Designing a minibinder against ribosomal RNA methyltransferase H

The target was ribosomal RNA large subunit methyltransferase H, a bacterial enzyme that methylates ribosomal RNA.

Target sequence: MKEFHLITVGKLKDKHLEAIEADYLKRIKNPKLILHEVKASADHPETEAKNVIKKVETLSSDSKMILLTEFGTEYDSQKFSRWLSTEIQNHCLIFVVCGAQGPSSALKEKAHFQLSLSALTLPHKLARILLVEQLYRAQTIREGHPYHN

The starting binder, 92 residues long: GDEERAEIRRAFEEVRAEFERSVAELEELLEDEGEEARAARERKIRGAKEVFASAERIVEHFLELLSDDESAREFIRFLRDFGEWLEEALSQ

Structure prediction before any mutation:
Amino acid sequence: MKEFHLITVGKLKDKHLEAIEADYLKRIKNPKLILHEVKASADHPETEAKNVIKKVETLSSDSKMILLTEFGTEYDSQKFSRWLSTEIQNHCLIFVVCGAQGPSSALKEKAHFQLSLSALTLPHKLARILLVEQLYRAQTIREGHPYHN
Amino acid sequence: GDEERAEIRRAFEEVRAEFERSVAELEELLEDEGEEARAARERKIRGAKEVFASAERIVEHFLELLSDDESAREFIRFLRDFGEWLEEALSQ
Repeated sequence: MKEFHLITVGKLKDKHLEAIEADYLKRIKNPKLILHEVKASADHPETEAKNVIKKVETLSSDSKMILLTEFGTEYDSQKFSRWLSTEIQNHCLIFVVCGAQGPSSALKEKAHFQLSLSALTLPHKLARILLVEQLYRAQTIREGHPYHN
Repeated sequence: GDEERAEIRRAFEEVRAEFERSVAELEELLEDEGEEARAARERKIRGAKEVFASAERIVEHFLELLSDDESAREFIRFLRDFGEWLEEALSQ
């Protein structure tokens, strides 16, 4: 079984959203999702990208980087669960959620896959919380847990 | 407590009602558009439904975690901001 990671740029800075995120992270267990926060650098987006890339490389030399973008591949919950189940067994997965500036060209070039949560342009804090919920939902679909209904 | 949970549920029901109205309006417009525009609108509706379903589960989780009145008021503000964002996104 491979590793399962989430890299986020910056902090949520909202104790309620942090509590919700922490609760979902606790529920994601097979495999466990490990969160890594990279410092935001609002004035230096290229530095942010470089720090994310360094973090990806530190976590694994054999990983699949999945970048959240608004124009990435969209899945409904059932397709997302099937796709995720296959990817987890074959790869060390590292999801990346960028900060308010969105993904840079450098990150898009480095990503092995671009995922979109919806055709809507999502605020970055919302995208972060929605991703962890969707990852938990995918687990419950795989396991037959009633949460996903 | 119970009053705060009820306020959160009511705030979310307001978001749901506006979401359902917005979706219904968009679905009525599908008949007046060409095939490409209809497909784009259908993708937007589908994406919005997935986002809303996630938001619904997030609300249920927050209700389990709720500890005080300040937390409830802050979360209600978040829900209203989410509703405003969703309405704007669907109208584009």

The site took in target helices spanning Lys15 to Arg27 and Leu126 to Arg137, along with loops, including Ser118 to Pro123. The binder met it with its second and third helices. All structures and changes in binding described here were predicted, not measured. Each step edited the parent sequence, meaning the best design up to that point.

1. Threonine was put in place of binder Phe62, which lay against target His16 and Ile20, and valine in place of Trp85, which covered target Leu120, Leu122, Pro123 and Leu126 and hydrogen-bonded to the Thr121 backbone. Carrying both edits, the binder was predicted to bind like the parent sequence, which was retained. Thr62 hydrogen-bonded to His16, while Val85 reached only Pro123. The contacts did not explain why so much lost packing cost so little.

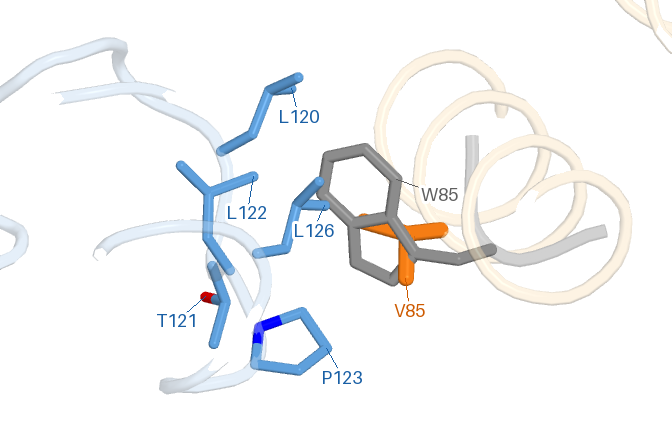
Valine in place of Trp85 near target Leu120 to Pro123 and Leu126, with the old side chain gray, the new one orange and the target's residues blue. Each close-up shows one of several predicted models, with close polar atoms joined by dashes; the description keeps to bonds found in a majority of the models.

2. Leucine was put in place of Ala48, a second-helix residue that grazed target Leu120. The change seemed to hurt predicted binding and was dropped. Leu48 only brushed target Ser118, so its added bulk apparently found no pocket to fill.

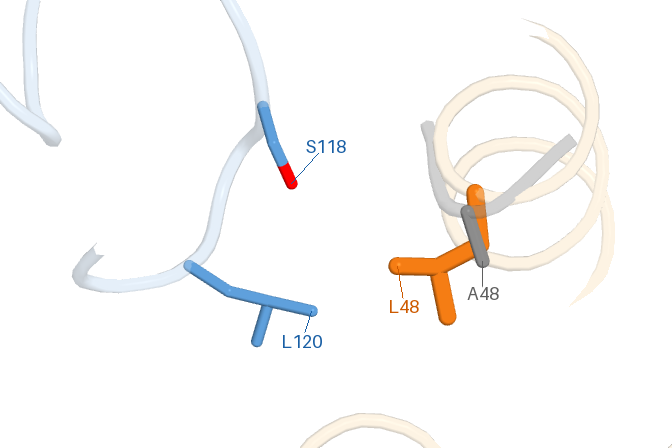
Leucine in place of Ala48, with target Ser118 and Leu120.

3. Arginine was put in place of the binder's Glu74, which rested on target His16 from the third helix and hydrogen-bonded to it. With arginine in place, predicted binding fell, and glutamate stayed. Arg74 still touched His16, but the hydrogen bond now came from its backbone. An acidic side chain probably made the better partner for this histidine.

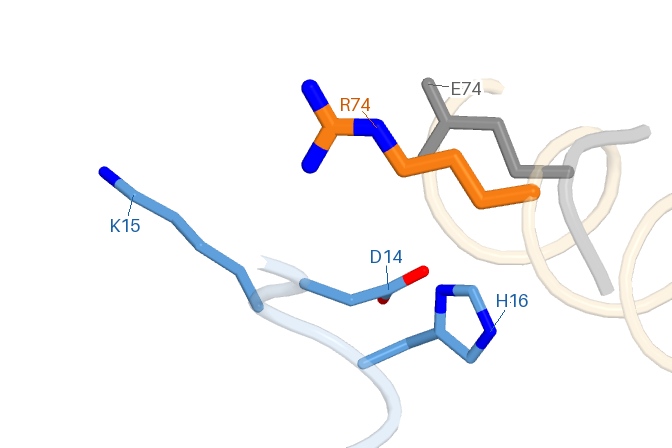
Arginine in place of binder Glu74, with target Asp14, Lys15 and His16.

4. Methionine was put in place of Glu18, which lay in the binder's first helix and had no lasting contact with the target. Carrying methionine, the binder was predicted to bind better, and it became the parent sequence. Met18 did not engage the target either, so any benefit was presumably indirect, perhaps through the binder's own fold.

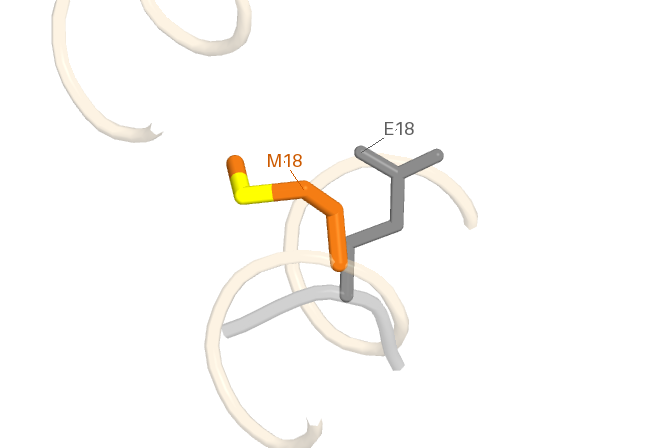
Methionine in place of Glu18, with no target residue close enough to show.

5. Leucine was put in place of binder Glu14, another first-helix residue clear of the target. The change appeared to weaken computed binding and was discarded. Leu14 remained out of contact, and although binder Arg43 now leaned on the target's Glu74, nothing at the interface accounted for the decline.

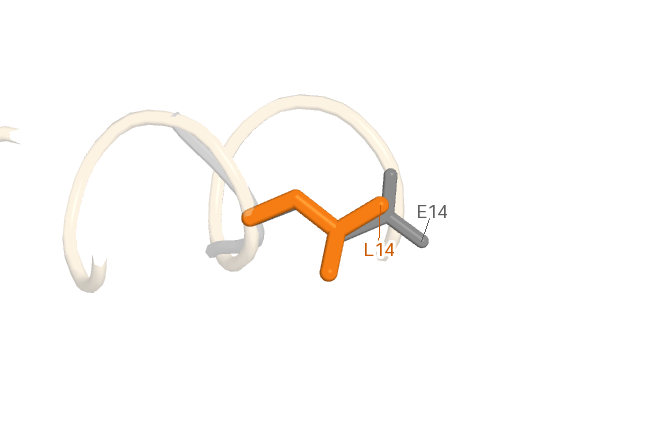
Leucine in place of Glu14, with no target residue nearby.

6. Lysine was put in place of binder Ala48, at the edge of target Leu120. With lysine in place, predicted binding fell sharply, and alanine was kept. Lys48 lay against Leu120, but binder Lys44 lost its own contact there, and binder Arg57 lost its hydrogen bond to the backbone of target Asn149. Together with step 2, this suggested that larger side chains here disturbed the fit.

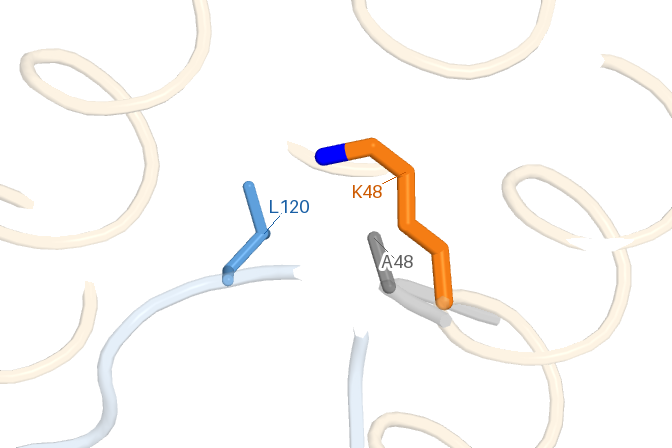
Lysine in place of Ala48, with target Leu120.

7. Alanine was put in place of binder Val51, which sat on target Leu130, and histidine in place of Phe78, which touched target His16 and Leu17. Carrying the pair, the binder was predicted to bind far worse than the parent sequence, and both edits were abandoned. Ala51 scarcely reached Leu130, while His78 stayed on Leu17 and hydrogen-bonded to target Asp14. Reduced hydrophobic cover of the leucines was a plausible cause, though neither edit could be singled out.

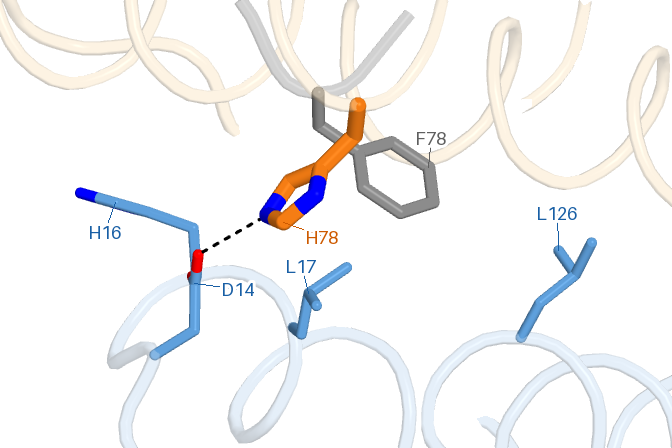
Histidine in place of Phe78, with target Asp14, His16, Leu17 and Leu126.

8. Leucine was put in place of His61, a second-helix residue that hydrogen-bonded to target Asp23 and lay against Asp23, Tyr24 and Arg27. The change seemed to help predicted binding and entered the parent sequence. Leu61 gave up the hydrogen bond and Arg27, kept touching Asp23 and Tyr24, and reached Ile20. Burying nonpolar surface there was probably worth more than a hydrogen bond that water could replace.

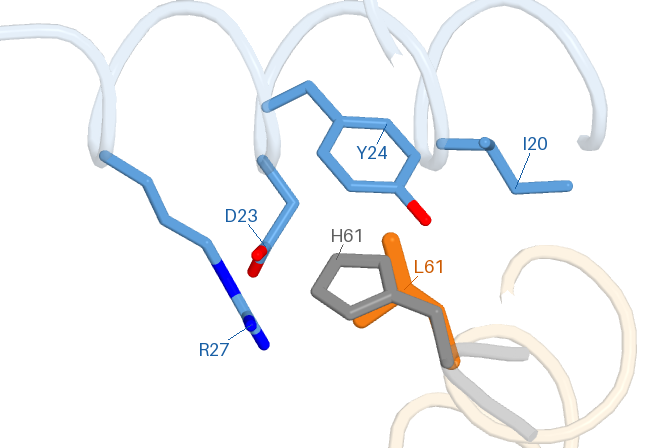
Leucine in place of His61, with target Ile20, Asp23, Tyr24 and Arg27.

9. Lysine was put in place of binder Phe78 and glutamine in place of Phe82, third-helix rings that rested on target Leu17 and Leu126, respectively. With both in place, modelled binding fell steeply, so the phenylalanines remained. Lys78 formed a salt bridge with target Asp14, Gln82 hardly met Leu126, and binder Trp85 lost its hydrogen bond to target Thr121. As in step 7, a polar link to Asp14 apparently could not repay the pair's loss of hydrophobic packing.

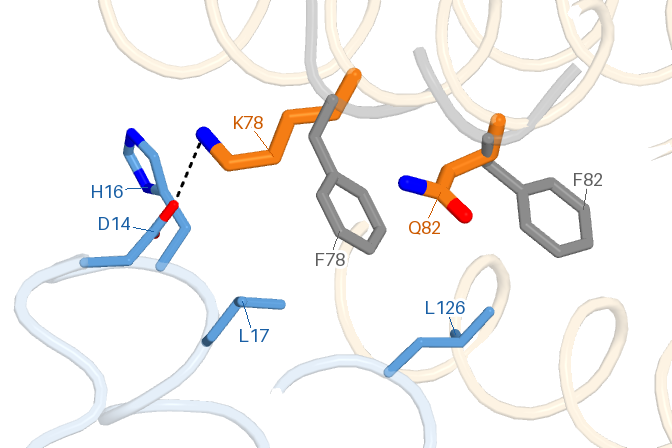
Lysine in place of Phe78 and glutamine in place of Phe82, with target Asp14, His16, Leu17 and Leu126.

10. Isoleucine was put in place of Leu65, which touched target Ala19, Ile20 and Asp23 from the end of the second helix, and phenylalanine in place of Leu66, a loop residue with no regular target contact. Carrying these edits, the binder was predicted to bind better, and both were carried forward. Ile65 touched only Asp23, while Phe66 settled against target His16 and Ala19. The ring may have extended the interface, but the gain could be assigned only to the pair.

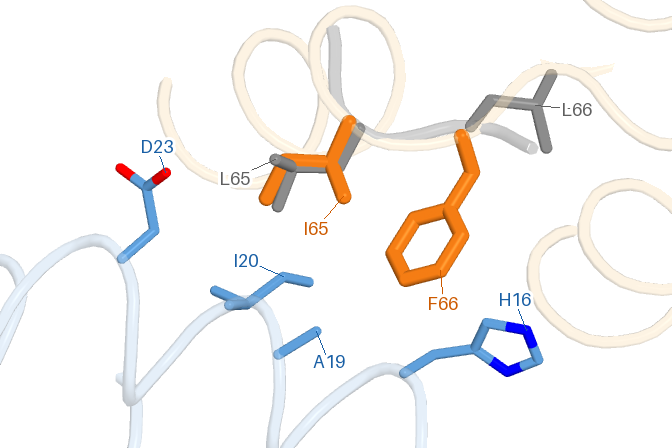
Isoleucine in place of Leu65 and phenylalanine in place of Leu66, with target His16, Ala19, Ile20 and Asp23.

11. Leucine was put in place of binder Ala11 and asparagine in place of Glu27, both first-helix residues that stood off the target. The double change seemed to hurt computed binding and was set aside. Neither new residue made a stable target contact. Among several shifts elsewhere, binder Glu74 approached target Asp14, and repulsion between these acids may have contributed.

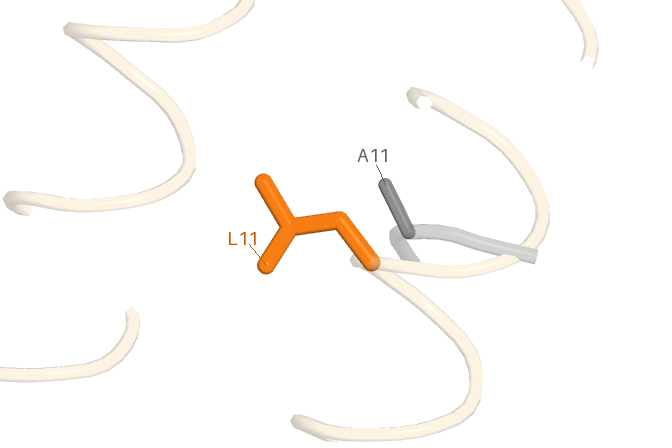
Leucine in place of Ala11, with no target residue within range.

12. Methionine was put in place of Ala55, a second-helix residue in faint contact with target Leu130. With methionine in place, predicted binding fell, and the parent sequence stood. Met55 reached target Leu126, a chemically reasonable pairing, so the contacts gave no clear cause. The longer side chain may have crowded its neighbors.

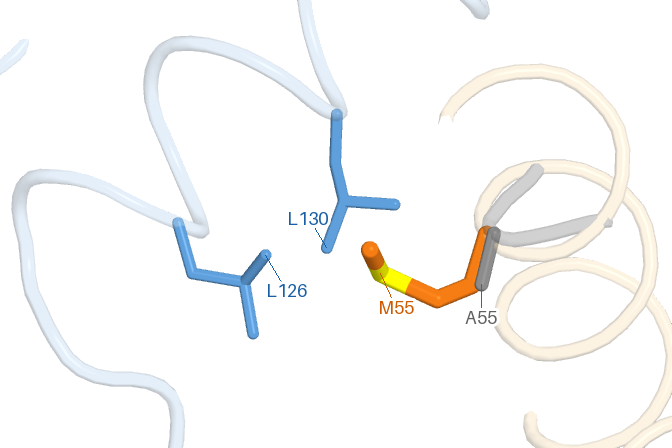
Methionine in place of Ala55, with target Leu126 and Leu130.

13. Histidine was put in place of binder Phe66, the loop residue on target His16 and Ala19. Carrying histidine, the binder was expected to bind much like the parent sequence, which kept its phenylalanine. His66 held no persistent target contact, which suggested that the ring's packing mattered less than step 10 might have implied.

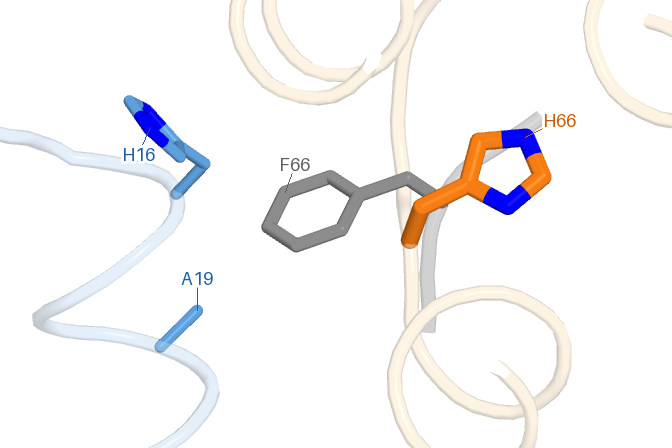
Histidine in place of Phe66, with target His16 and Ala19.

14. Leucine in place of binder Ala11, which was clear of the target, was combined with methionine in place of Ala55, which skimmed target Leu130. The combination appeared to hurt predicted binding severely and was not adopted. Leu11 now touched target Leu17, and Met55 lay on Leu126 and Leu130. Since methionine alone had cost less, Leu11 seemed to add to the penalty, perhaps because extra bulk strained the packing of the helices.

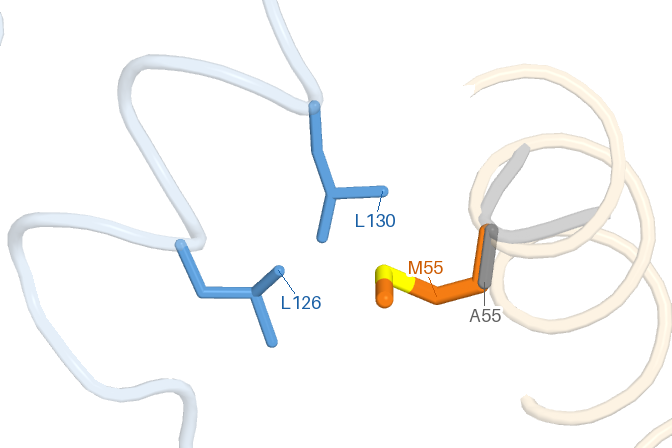
Methionine in place of Ala55 in the double edit, with target Leu126 and Leu130.

15. Isoleucine was put in place of binder Val51, which rested on target Leu130. With isoleucine in place, predicted binding stayed about level, and valine was retained. Ile51 kept Leu130 and also reached target Ser118, Leu120 and Leu122. The position evidently had room for a slightly larger branched side chain but gained nothing clear from it.

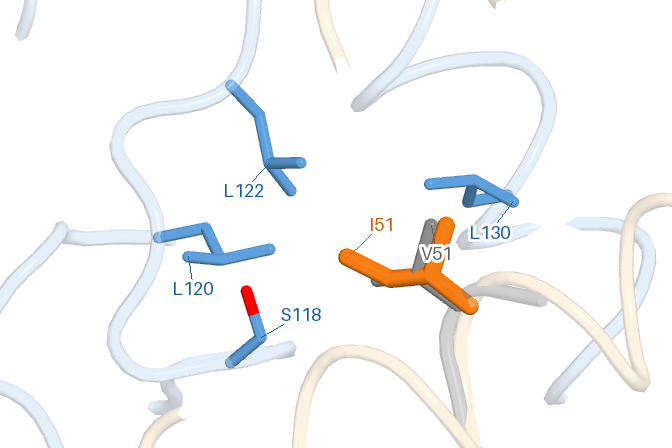
Isoleucine in place of Val51, with target Ser118, Leu120, Leu122 and Leu130.

The best design was the product of step 10, carrying Met18, Leu61, Ile65 and Phe66. It was predicted to bind far better than the starting binder, and its interface was modelled with confidence.

Final sequence: GDEERAEIRRAFEEVRAMFERSVAELEELLEDEGEEARAARERKIRGAKEVFASAERIVELFLEIFSDDESAREFIRFLRDFGEWLEEALSQ

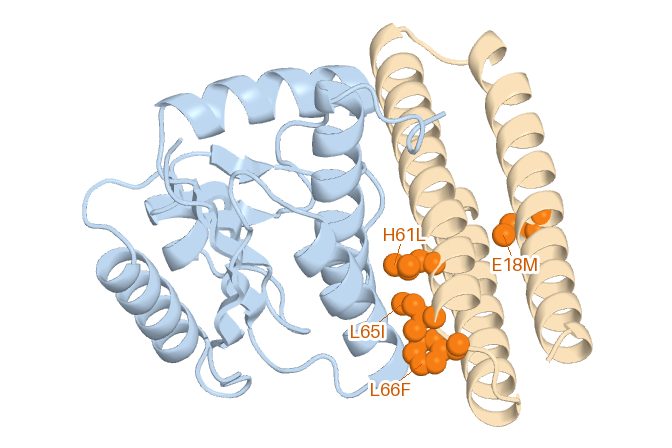
The final complex, with the target pale blue, the binder pale orange and the side chains that differ from the start as orange spheres.

The predictions favored a binder that covered this target's hydrophobic surface with nonpolar side chains. These were leucine at binder position 61 against target Ile20 and Tyr24, valine or isoleucine at 51 against Leu130, and, judging from paired edits, phenylalanines at 78 and 82 against Leu17 and Leu126. Binder Phe62, Phe66 and Trp85 also touched the target, but replacements there were tolerated.

Among polar contacts, the predictions preferred glutamate to arginine at binder position 74, beside target His16. Other modelled contacts were never tested by an edit: binder Ile58 on target Ile20 and Ile129, Ser54 bonded to Glu133 and Gln134, Arg57 bonded to the backbone of Tyr147 and Asn149, and Glu64 paired with Arg27.

The predictions argued against enlarging the binder's alanines at 11, 48 and 55, even when this added contacts, and against trading hydrophobic cover for polar links to target Asp14. Away from the interface they favored methionine at binder position 18 but not leucine at 14, so residues that never touched the target still needed to be judged individually.